# Mutating a minibinder against a Fido domain protein

The target, a Fido domain-containing protein from Gammaproteobacteria (possibly one domain of it): MTELVRRNMMAGYRMVDDALASGLDPFEVGHSQWLLELNTCVLCGQDLERRSEFSMHIASTERHFYEQDGAGIGGLMEWLAHHREEKVWFRAAGVYVYILSRPQLFLEGNHRTGSLIMSYLLAREGQPPFVLSVDNAKAYFDPSTLVKDSRKHSLGMLFTMPKVKKRLARLLKGNGGPEYLVPAA

The starting minibinder, 63 residues long: KYRLVFVPDDDLEEEMAKLPPSLRKKVKKLIKRVKDESEDGDNVYIRVRFNEESGQVVLFVFI

Structure prediction before any mutation:
């Protein structure tokens, strides 16, 4: 099981590298299918048999992703449009919070997909990905747990999440791993 | 003009054995925390790497 998860995540990293190389922006209108494919990739990899077995789950994830009133991809794209002048760490934190808060953006694999999307956003602006360590783990997981228990459009979300996003953004900025970001050839 | 480098993990038990006892204890607590944060504690990917130059213990976690 863990080797399958690793293999699928490696395929996800390749998708991110390809998007960085090509200049694909999945948050532009008409490009959001890349985010669904990334999620399918982290769950199933490139294995056609596995994708066939998961076909109903993949279809349900797509409906969930597009059809959540005010809480699916449309809401995320709108949030990003309103915050495009913010520092990249804040925008990445906001995207991660959006993916993980309820209802989550995907049906499954939100942590794995969310971390890849966060790393993509940072990398396209030349910033290293967040590196989890013994020293910063509590600072990372405490707010992550709170986010997963929060419902979009609630009063708790309105008053609590701006502080959580700012805290997460500072963590992303202060704990980058430059050895994991290299110039493209 | 950037790409991400995914560094393949070494064997978890071998890396854990290289840690000083106090760091190993902290990492074990952290692995437990990661499994508790997962929706499926049996299907998590966890690896560690001791960076001897920085003295940092980095975790690679997919949940």
């Amino acid at each position: 099981m863990t080797e399958l998860v690793r293999r699928n995540m490696m395929a996800g990293y390749r998708m991110v590298d390809d998007a960085l190389a090509s200049g694909l922006d999945p948050f532009e209108v008409g490009h959001s299918q890349w985010l669904l494919e990334l999620n399918t990739c982290v769950l199933c990899g490139q294995d056609l048999e596995r994708r066939s077995e998961f076909s109903m789950h993949i279809a349900s994830t797509e409906r969930h992703f597009y059809e959540q009133d005010g809480a699916g991809i449309g809401g995320l794209m709108e949030w990003l449009a309103h915050h495009r002048e913010e520092k990249v760490w804040f925008r990445a934190a906001g995207v991660y919070v959006y993916i993980l808060s309820r209802p989550q953006l995907f049906l499954e694999g939100n942590h794995r997909t969310g971390s890849l999307i966060m790393s993509y956003l940072l990398a396209r602006e030349g910033q290293p990905p967040f590196v989890l360590s013994v020293d910063n783990a509590k600072a990372y997981f405490d707010p992550s747990t709170l986010v997963k228990d929060s419902r979009k459009h609630s009063l708790g979300m309105l008053f609590t999440m701006p502080k959580v996003k700012k805290r997460l953004a500072r963590l992303l900025k202060g704990n980058g791993g430059p050895e994991y970001l290299v110039p493209a050839a | 003009k950037y790409r991400l480098v995914f560094v393949p993990d070494d064997d978890l038990e071998e890396e854990m054995a290289k840690l000083p006892p106090s760091l190993r204890k902290k990492v074990k607590k952290l692995i437990k925390r990661v499994k508790d944060e997962s929706e499926d504690g049996d299907n998590v990917y966890i690896r560690v790497r001791f960076n001897e130059e920085s003295g940092q213990v980095v975790l690679f976690v997919f949940i």

The site spans the target's N-terminal helix, a loop around L132, the following helix bearing F141, and the C-terminal stretch around Y180. The binder's first and third strands form backbone hydrogen bonds with the target, while its second helix lies against target F141. All structures here are predicted, and every verdict on binding is computed from their interfaces, not measured. Each step mutates the current lead, the best design so far.

## E37G

What happens when E37, in the binder's second helix, becomes glycine?

The variant is predicted to bind much more weakly. The glutamate rests against target F141 and hydrogen-bonds to T145, with a backbone hydrogen bond to K148. With glycine, the binder cannot be placed reliably. Losing the side chain and loosening the helix may both contribute.

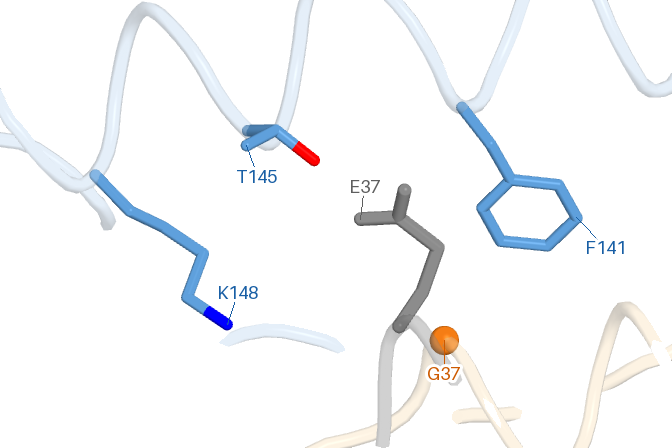
E37G near target F141, T145 and K148, with the old side chain in gray, the new residue in orange and the target's residues in blue. Here and below, any dashes link polar atoms that lie close in one sampled model; the description keeps to bonds found in a majority of the models.

## F6V

How does valine fare in place of F6, in the loop after the binder's first strand?

Much weaker binding is predicted. The phenylalanine ring lies against M10 and Y13 on the target's N-terminal helix. Valine is also hydrophobic but is probably too short to cover that surface, though the modelled complex is too uncertain to show its contacts.

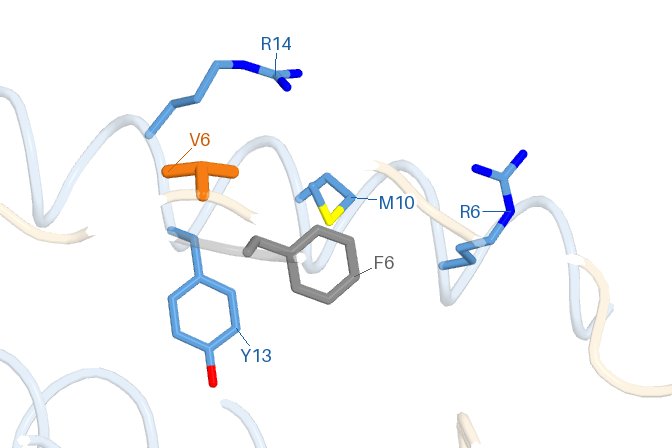
F6V beside target R6, M10, Y13 and R14.

## L30R

What does arginine do at L30 of the binder's second helix?

It gives a design expected to bind far more weakly, with no dependable position on the target. Leucine sits against target A137 and F141, a nonpolar patch that probably offers a long, charged side chain little compensation for leaving water.

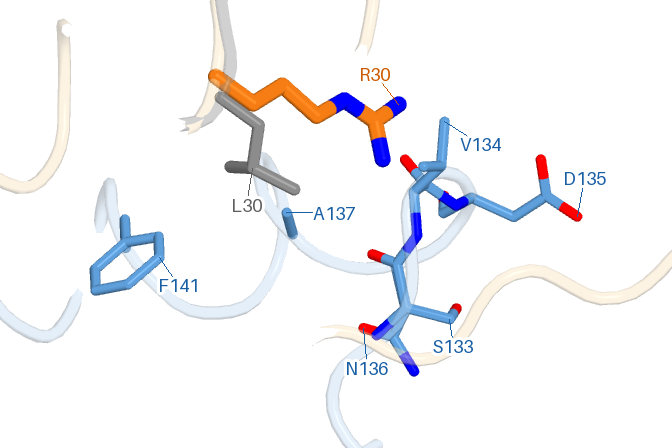
L30R, laid onto the earlier design's pose, near target V134, A137 and F141.

## F62Q

What if F62, in the binder's third strand, becomes glutamine?

This binder is predicted to hold on much more weakly. Phenylalanine touches target V5, M9, Y13 and R112. Glutamine keeps M9 and Y13 and hydrogen-bonds to the latter, but loses V5 and R112. Elsewhere, binder I63 gains target Y140, while binder L30, Y45 and L59 lose some packing. The new hydrogen bond seems a poor exchange for the ring's broad hydrophobic surface.

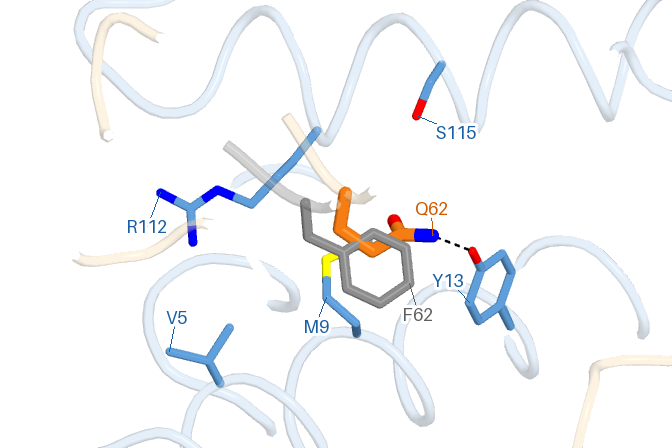
F62Q among target V5, M9, Y13, R112 and S115.

## E37R

How does reversing the charge of binder E37 affect the design?

The arginine variant binds far more weakly in the prediction. No trustworthy complex emerges to show what replaces glutamate's contacts with target F141, T145 and K148. Repulsion between arginine and the positively charged K148 is one plausible cause.

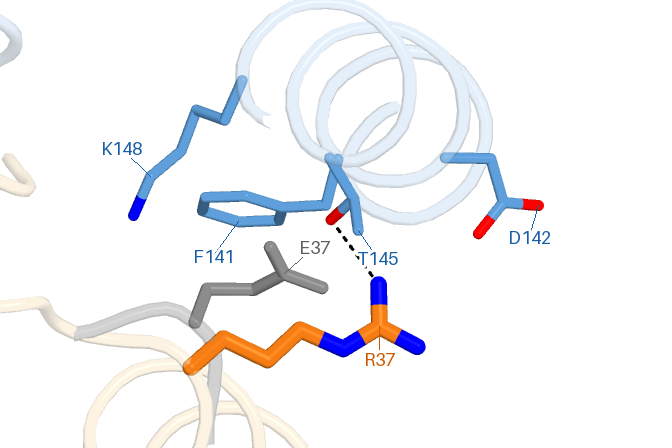
E37R beside target F141, D142, T145 and K148.

## E37Q

What about glutamine, similar in shape but neutral, at binder E37?

The design is predicted to bind much more weakly. Glutamine only grazes target F141 and K148, and the hydrogen bonds to T145 and K148 disappear. Binder L30 and R33 also lose F141, although the first strand gains some packing. Glutamate's carboxylate appears to help seat the whole helix.

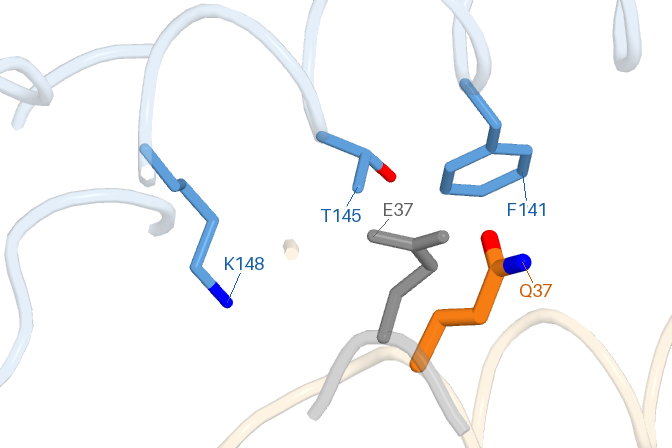
E37Q with target F141, T145 and K148.

## F6M

What follows when methionine replaces binder F6?

Predicted binding is weaker, though the drop is smaller than with valine. Methionine still reaches target M10 and Y13. Binder L4 trades target S119 for L20, and the second helix loses some contact with target V134 and F141. A long, flexible hydrophobic chain seems to be only a partial substitute for a flat ring.

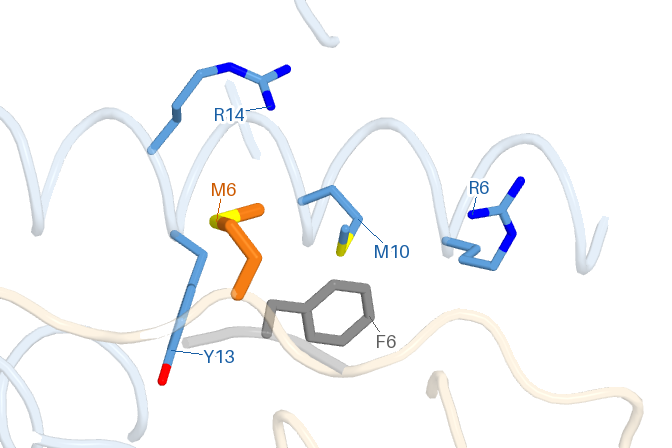
F6M near target R6, M10, Y13 and R14.

## E39Q

What is the effect of neutralizing E39, in the loop after the binder's second helix?

The mutant is expected to bind more weakly. Glutamate and glutamine alike merely brush target Q104, so the local contacts do not explain the result. Farther away, binder K26 loses target V134 and binder F62 loses target V5.

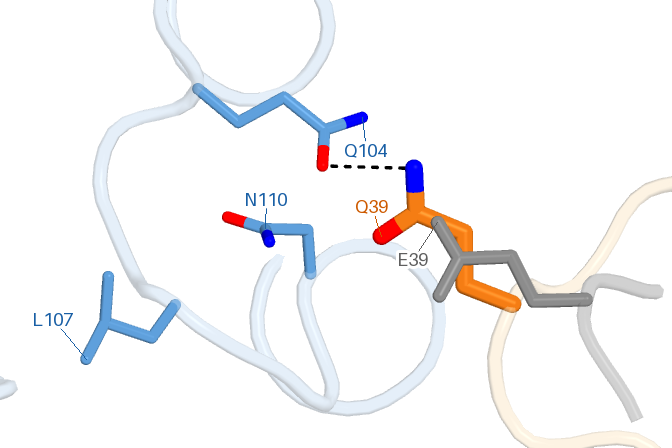
E39Q beside target Q104, L107 and N110.

## Y45G

How does the binder respond to glycine at Y45, in its second strand?

It is predicted to bind far more weakly. Tyrosine covers T2, V5 and R6 at the start of the target's N-terminal helix, and without it the binder's placement is uncertain. Glycine offers no side chain for this packing and may also destabilize the strand.

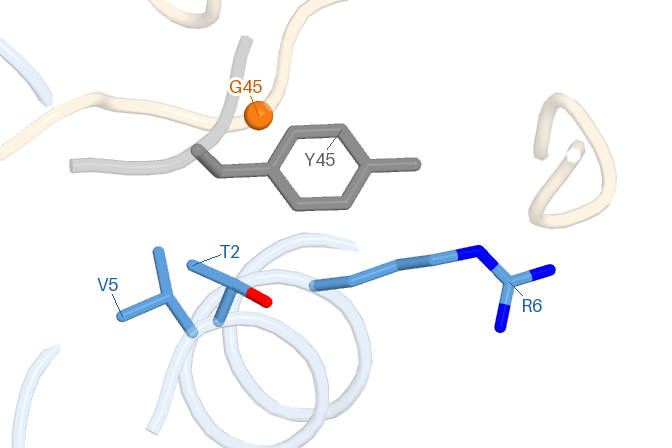
Y45G, laid onto the earlier design's pose, with target T2, V5 and R6.

## F62V

What comes of putting valine at binder F62?

Binding is computed to be weaker, but by less than with glutamine. Valine keeps target M9 and R112, adds S115 and has a backbone hydrogen bond to Y13, yet lacks the ring's packing against target V5 and Y13. Binder Y45 and I63 lose contacts too. Staying hydrophobic probably limits the damage, but size seems to matter as well.

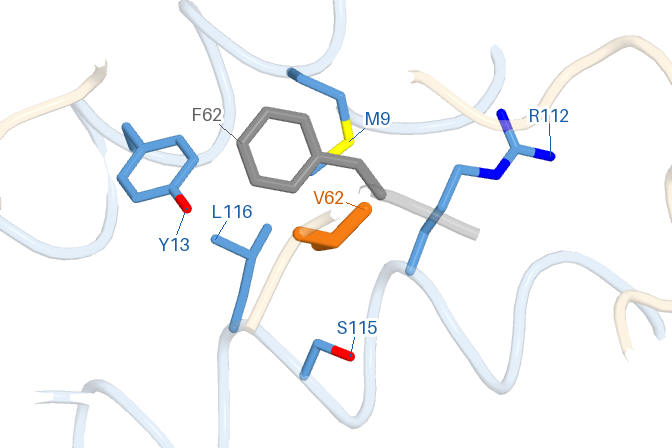
F62V, with the old binder laid onto the new pose, among target M9, Y13, R112, S115 and L116.

## V57G

What happens if V57, in the binder's third strand, becomes glycine?

The prediction is that it binds much more weakly, and no reliable complex is found. Valine lies against target V134, and their backbones share a hydrogen bond. Glycine could in principle make that bond, but its flexibility probably undermines the strand geometry the bond needs.

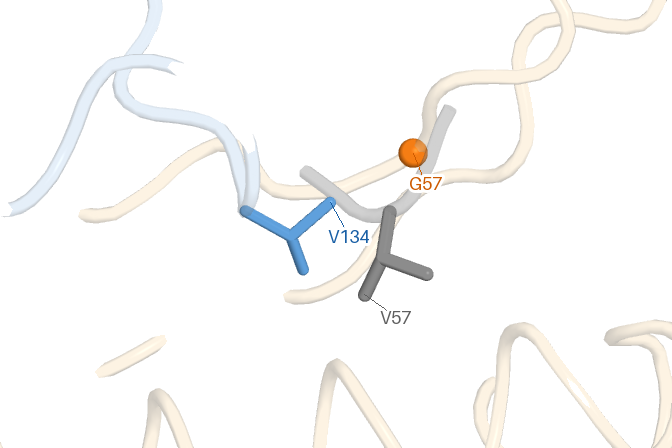
V57G next to target V134.

## K1M

What does methionine do in place of K1, at the binder's N-terminus?

The variant is predicted to bind more tightly, and it replaces the starting design as the current lead. Lysine contributes only a backbone hydrogen bond with target A184. Methionine keeps it and also settles against target L20 and A21, a nonpolar surface that likely suits an uncharged chain. Nearby, binder F6 gains target M9, and binder L4 trades target A123 for V16.

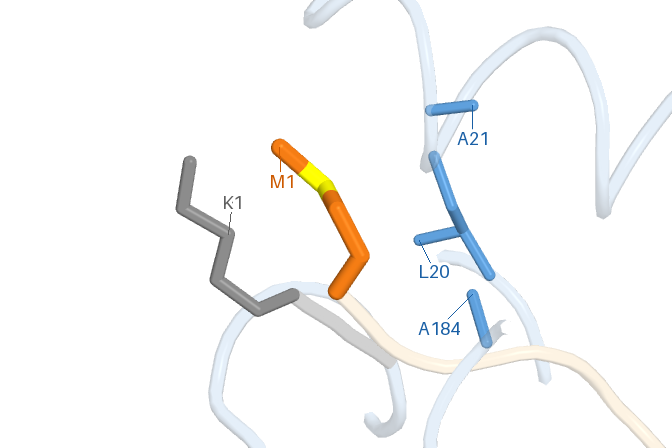
K1M beside target L20, A21 and A184.

## I63Y

With K1M in place, how does tyrosine fare at the binder's C-terminal I63?

Tighter binding is predicted, making K1M/I63Y the current lead. Isoleucine touches target H111 and has a backbone hydrogen bond with R112. Tyrosine gives up that bond, but both packs against and hydrogen-bonds to H111. It also reaches target F141, which binder L30 no longer touches. A larger ring with a polar tip appears to suit this partly aromatic, partly polar spot.

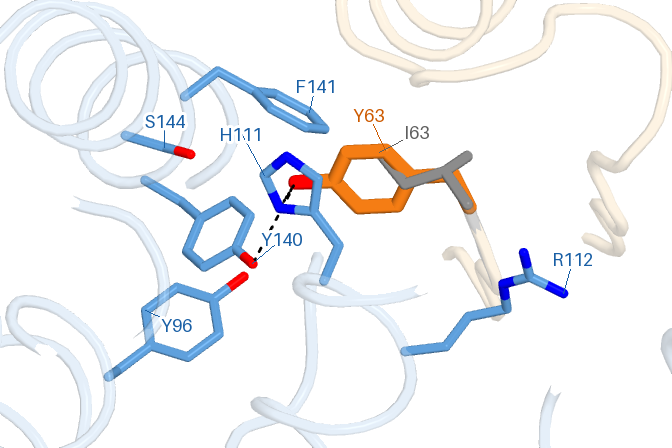
I63Y among target Y96, H111, R112, Y140, F141 and S144.

## Y63T

What if the binder's new Y63 becomes threonine?

This design is expected to bind more weakly than the current lead. Threonine makes only glancing contact with target H111 and R112, losing the hydrogen bond to H111 and the packing against F141. Binder R33, E37 and F62 also shed contacts. A hydroxyl alone seems insufficient without the ring's reach.

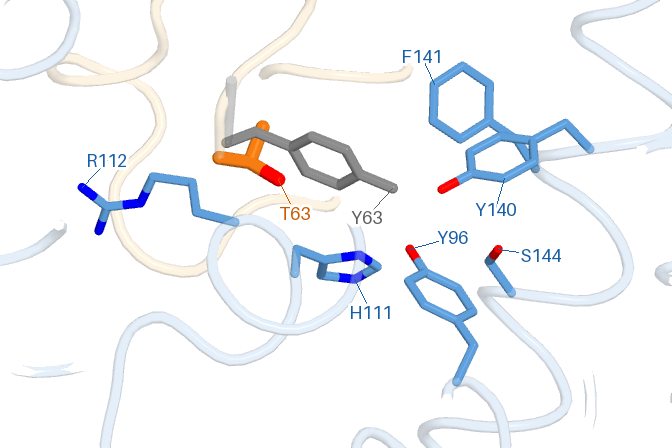
Y63T near target Y96, H111, R112, Y140, F141 and S144.

## E37Y

How does tyrosine compare with glutamate at binder position 37?

The mutant is predicted to bind more weakly, a smaller setback than the other mutations here caused in the starting design. In the current lead, glutamate hydrogen-bonds to target T145 and forms a salt bridge with K148. Tyrosine spreads over target H111, F141, S144, T145 and K148, hydrogen-bonding to H111 and the S144 backbone. However, the salt bridge goes, as do the hydrogen bonds to T145 from this position and binder R33. Broader packing apparently repays only part of that loss.

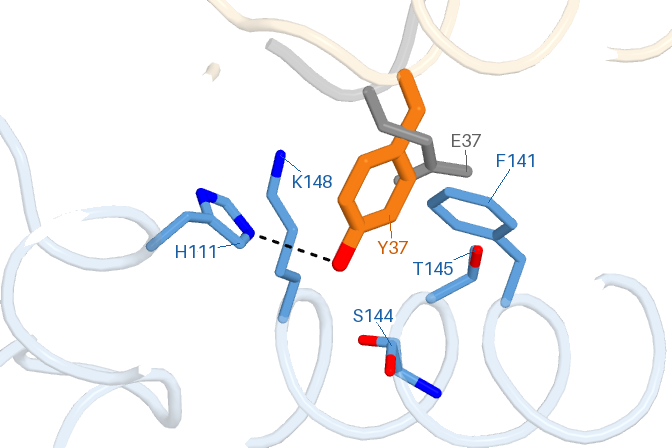
E37Y among target H111, F141, S144, T145 and K148.

## L59R

What results from arginine at L59, in the middle of the binder's third strand?

Modelled binding becomes far weaker. Leucine pairs its backbone with target L132 and nestles against L132, S133 and V134. The arginine variant cannot be positioned with confidence, perhaps because a charge in this largely nonpolar seam disrupts the pairing.

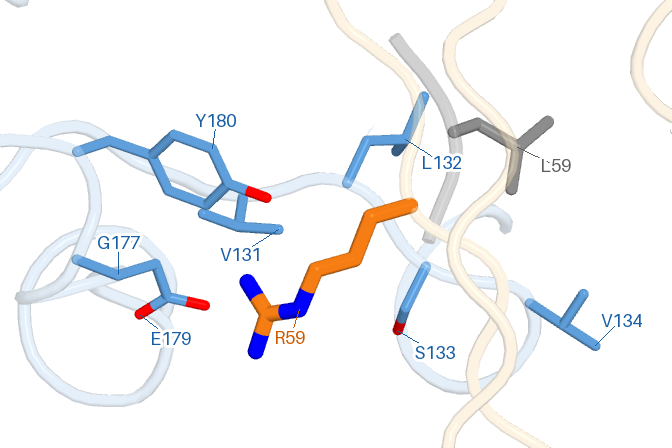
L59R, laid onto the earlier design's pose, near target V131, L132, S133, V134 and Y180.

## Y45K

What does lysine do in place of binder Y45?

The design is predicted to bind much more weakly. Lysine touches the same target T2, V5 and R6, so the local contacts alone do not explain the drop. Its charge may be unwelcome beside R6, where a ring can lie comfortably. Elsewhere, binder E37 loses its salt bridge with target K148, and binder F62 loses target Y13.

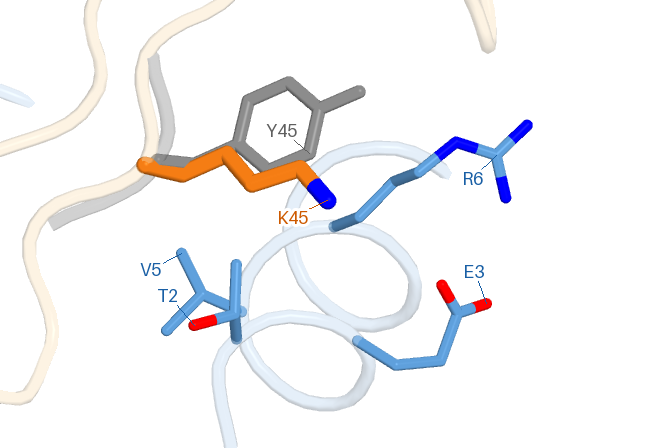
Y45K beside target T2, E3, V5 and R6.

## V57I

What changes when binder V57 grows by one carbon, to isoleucine?

The variant is computed to bind more weakly, so valine stays. Isoleucine retains both the backbone hydrogen bond and the packing with target V134, leaving the result unexplained by contacts. There may be little room for extra bulk.

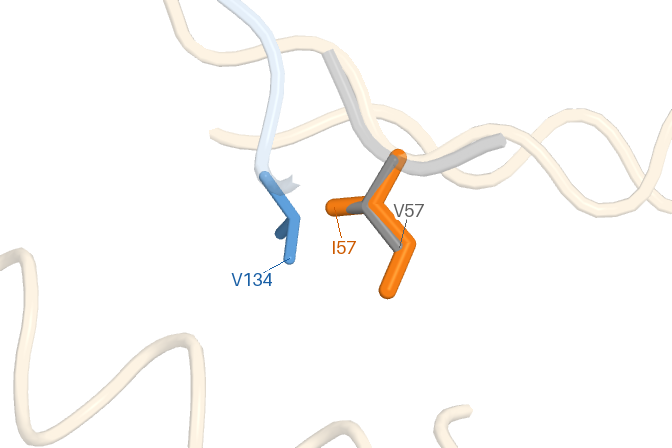
V57I next to target V134.

## K1M/I63Y

Which design comes out ahead?

The best overall is K1M/I63Y, predicted to bind much more tightly than the starting design. In this complex, binder M1 touches target A21, though no longer L20, and binder Y63 engages target H111 and F141.

Its sequence: MYRLVFVPDDDLEEEMAKLPPSLRKKVKKLIKRVKDESEDGDNVYIRVRFNEESGQVVLFVFY

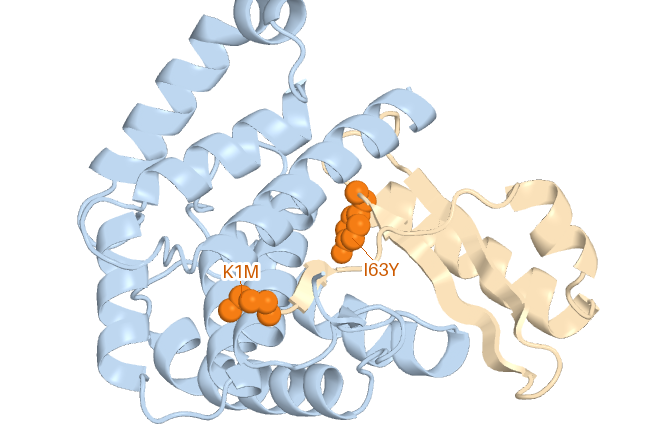
The whole final complex, with the target in pale blue, the binder in pale orange and the side chains of K1M/I63Y as orange spheres.

## What does this target want from a binder?

The predictions favor strands that pair with the target's backbone, around L132 and V134 and from Y180 to A184, supported by hydrophobic side chains. On the binder's third strand, they prefer valine at 57 to glycine or isoleucine, and leucine at 59 to arginine. Against the target's N-terminal helix, they favor aromatic rings at binder positions 6, 45 and 62.

Near target F141, the predictions favor a binder with leucine at 30, tyrosine at 63 to reach target H111, and glutamate at 37 to meet target T145 and K148. At binder position 1, they prefer methionine to lysine beside target A21.

They argue against glycine at binder positions 37, 45 and 57, positive charge at 30, 37, 45 and 59, and neutralizing binder E37 or E39. Extra contacts need not bring tighter predicted binding when they cost a well-placed ring or salt bridge.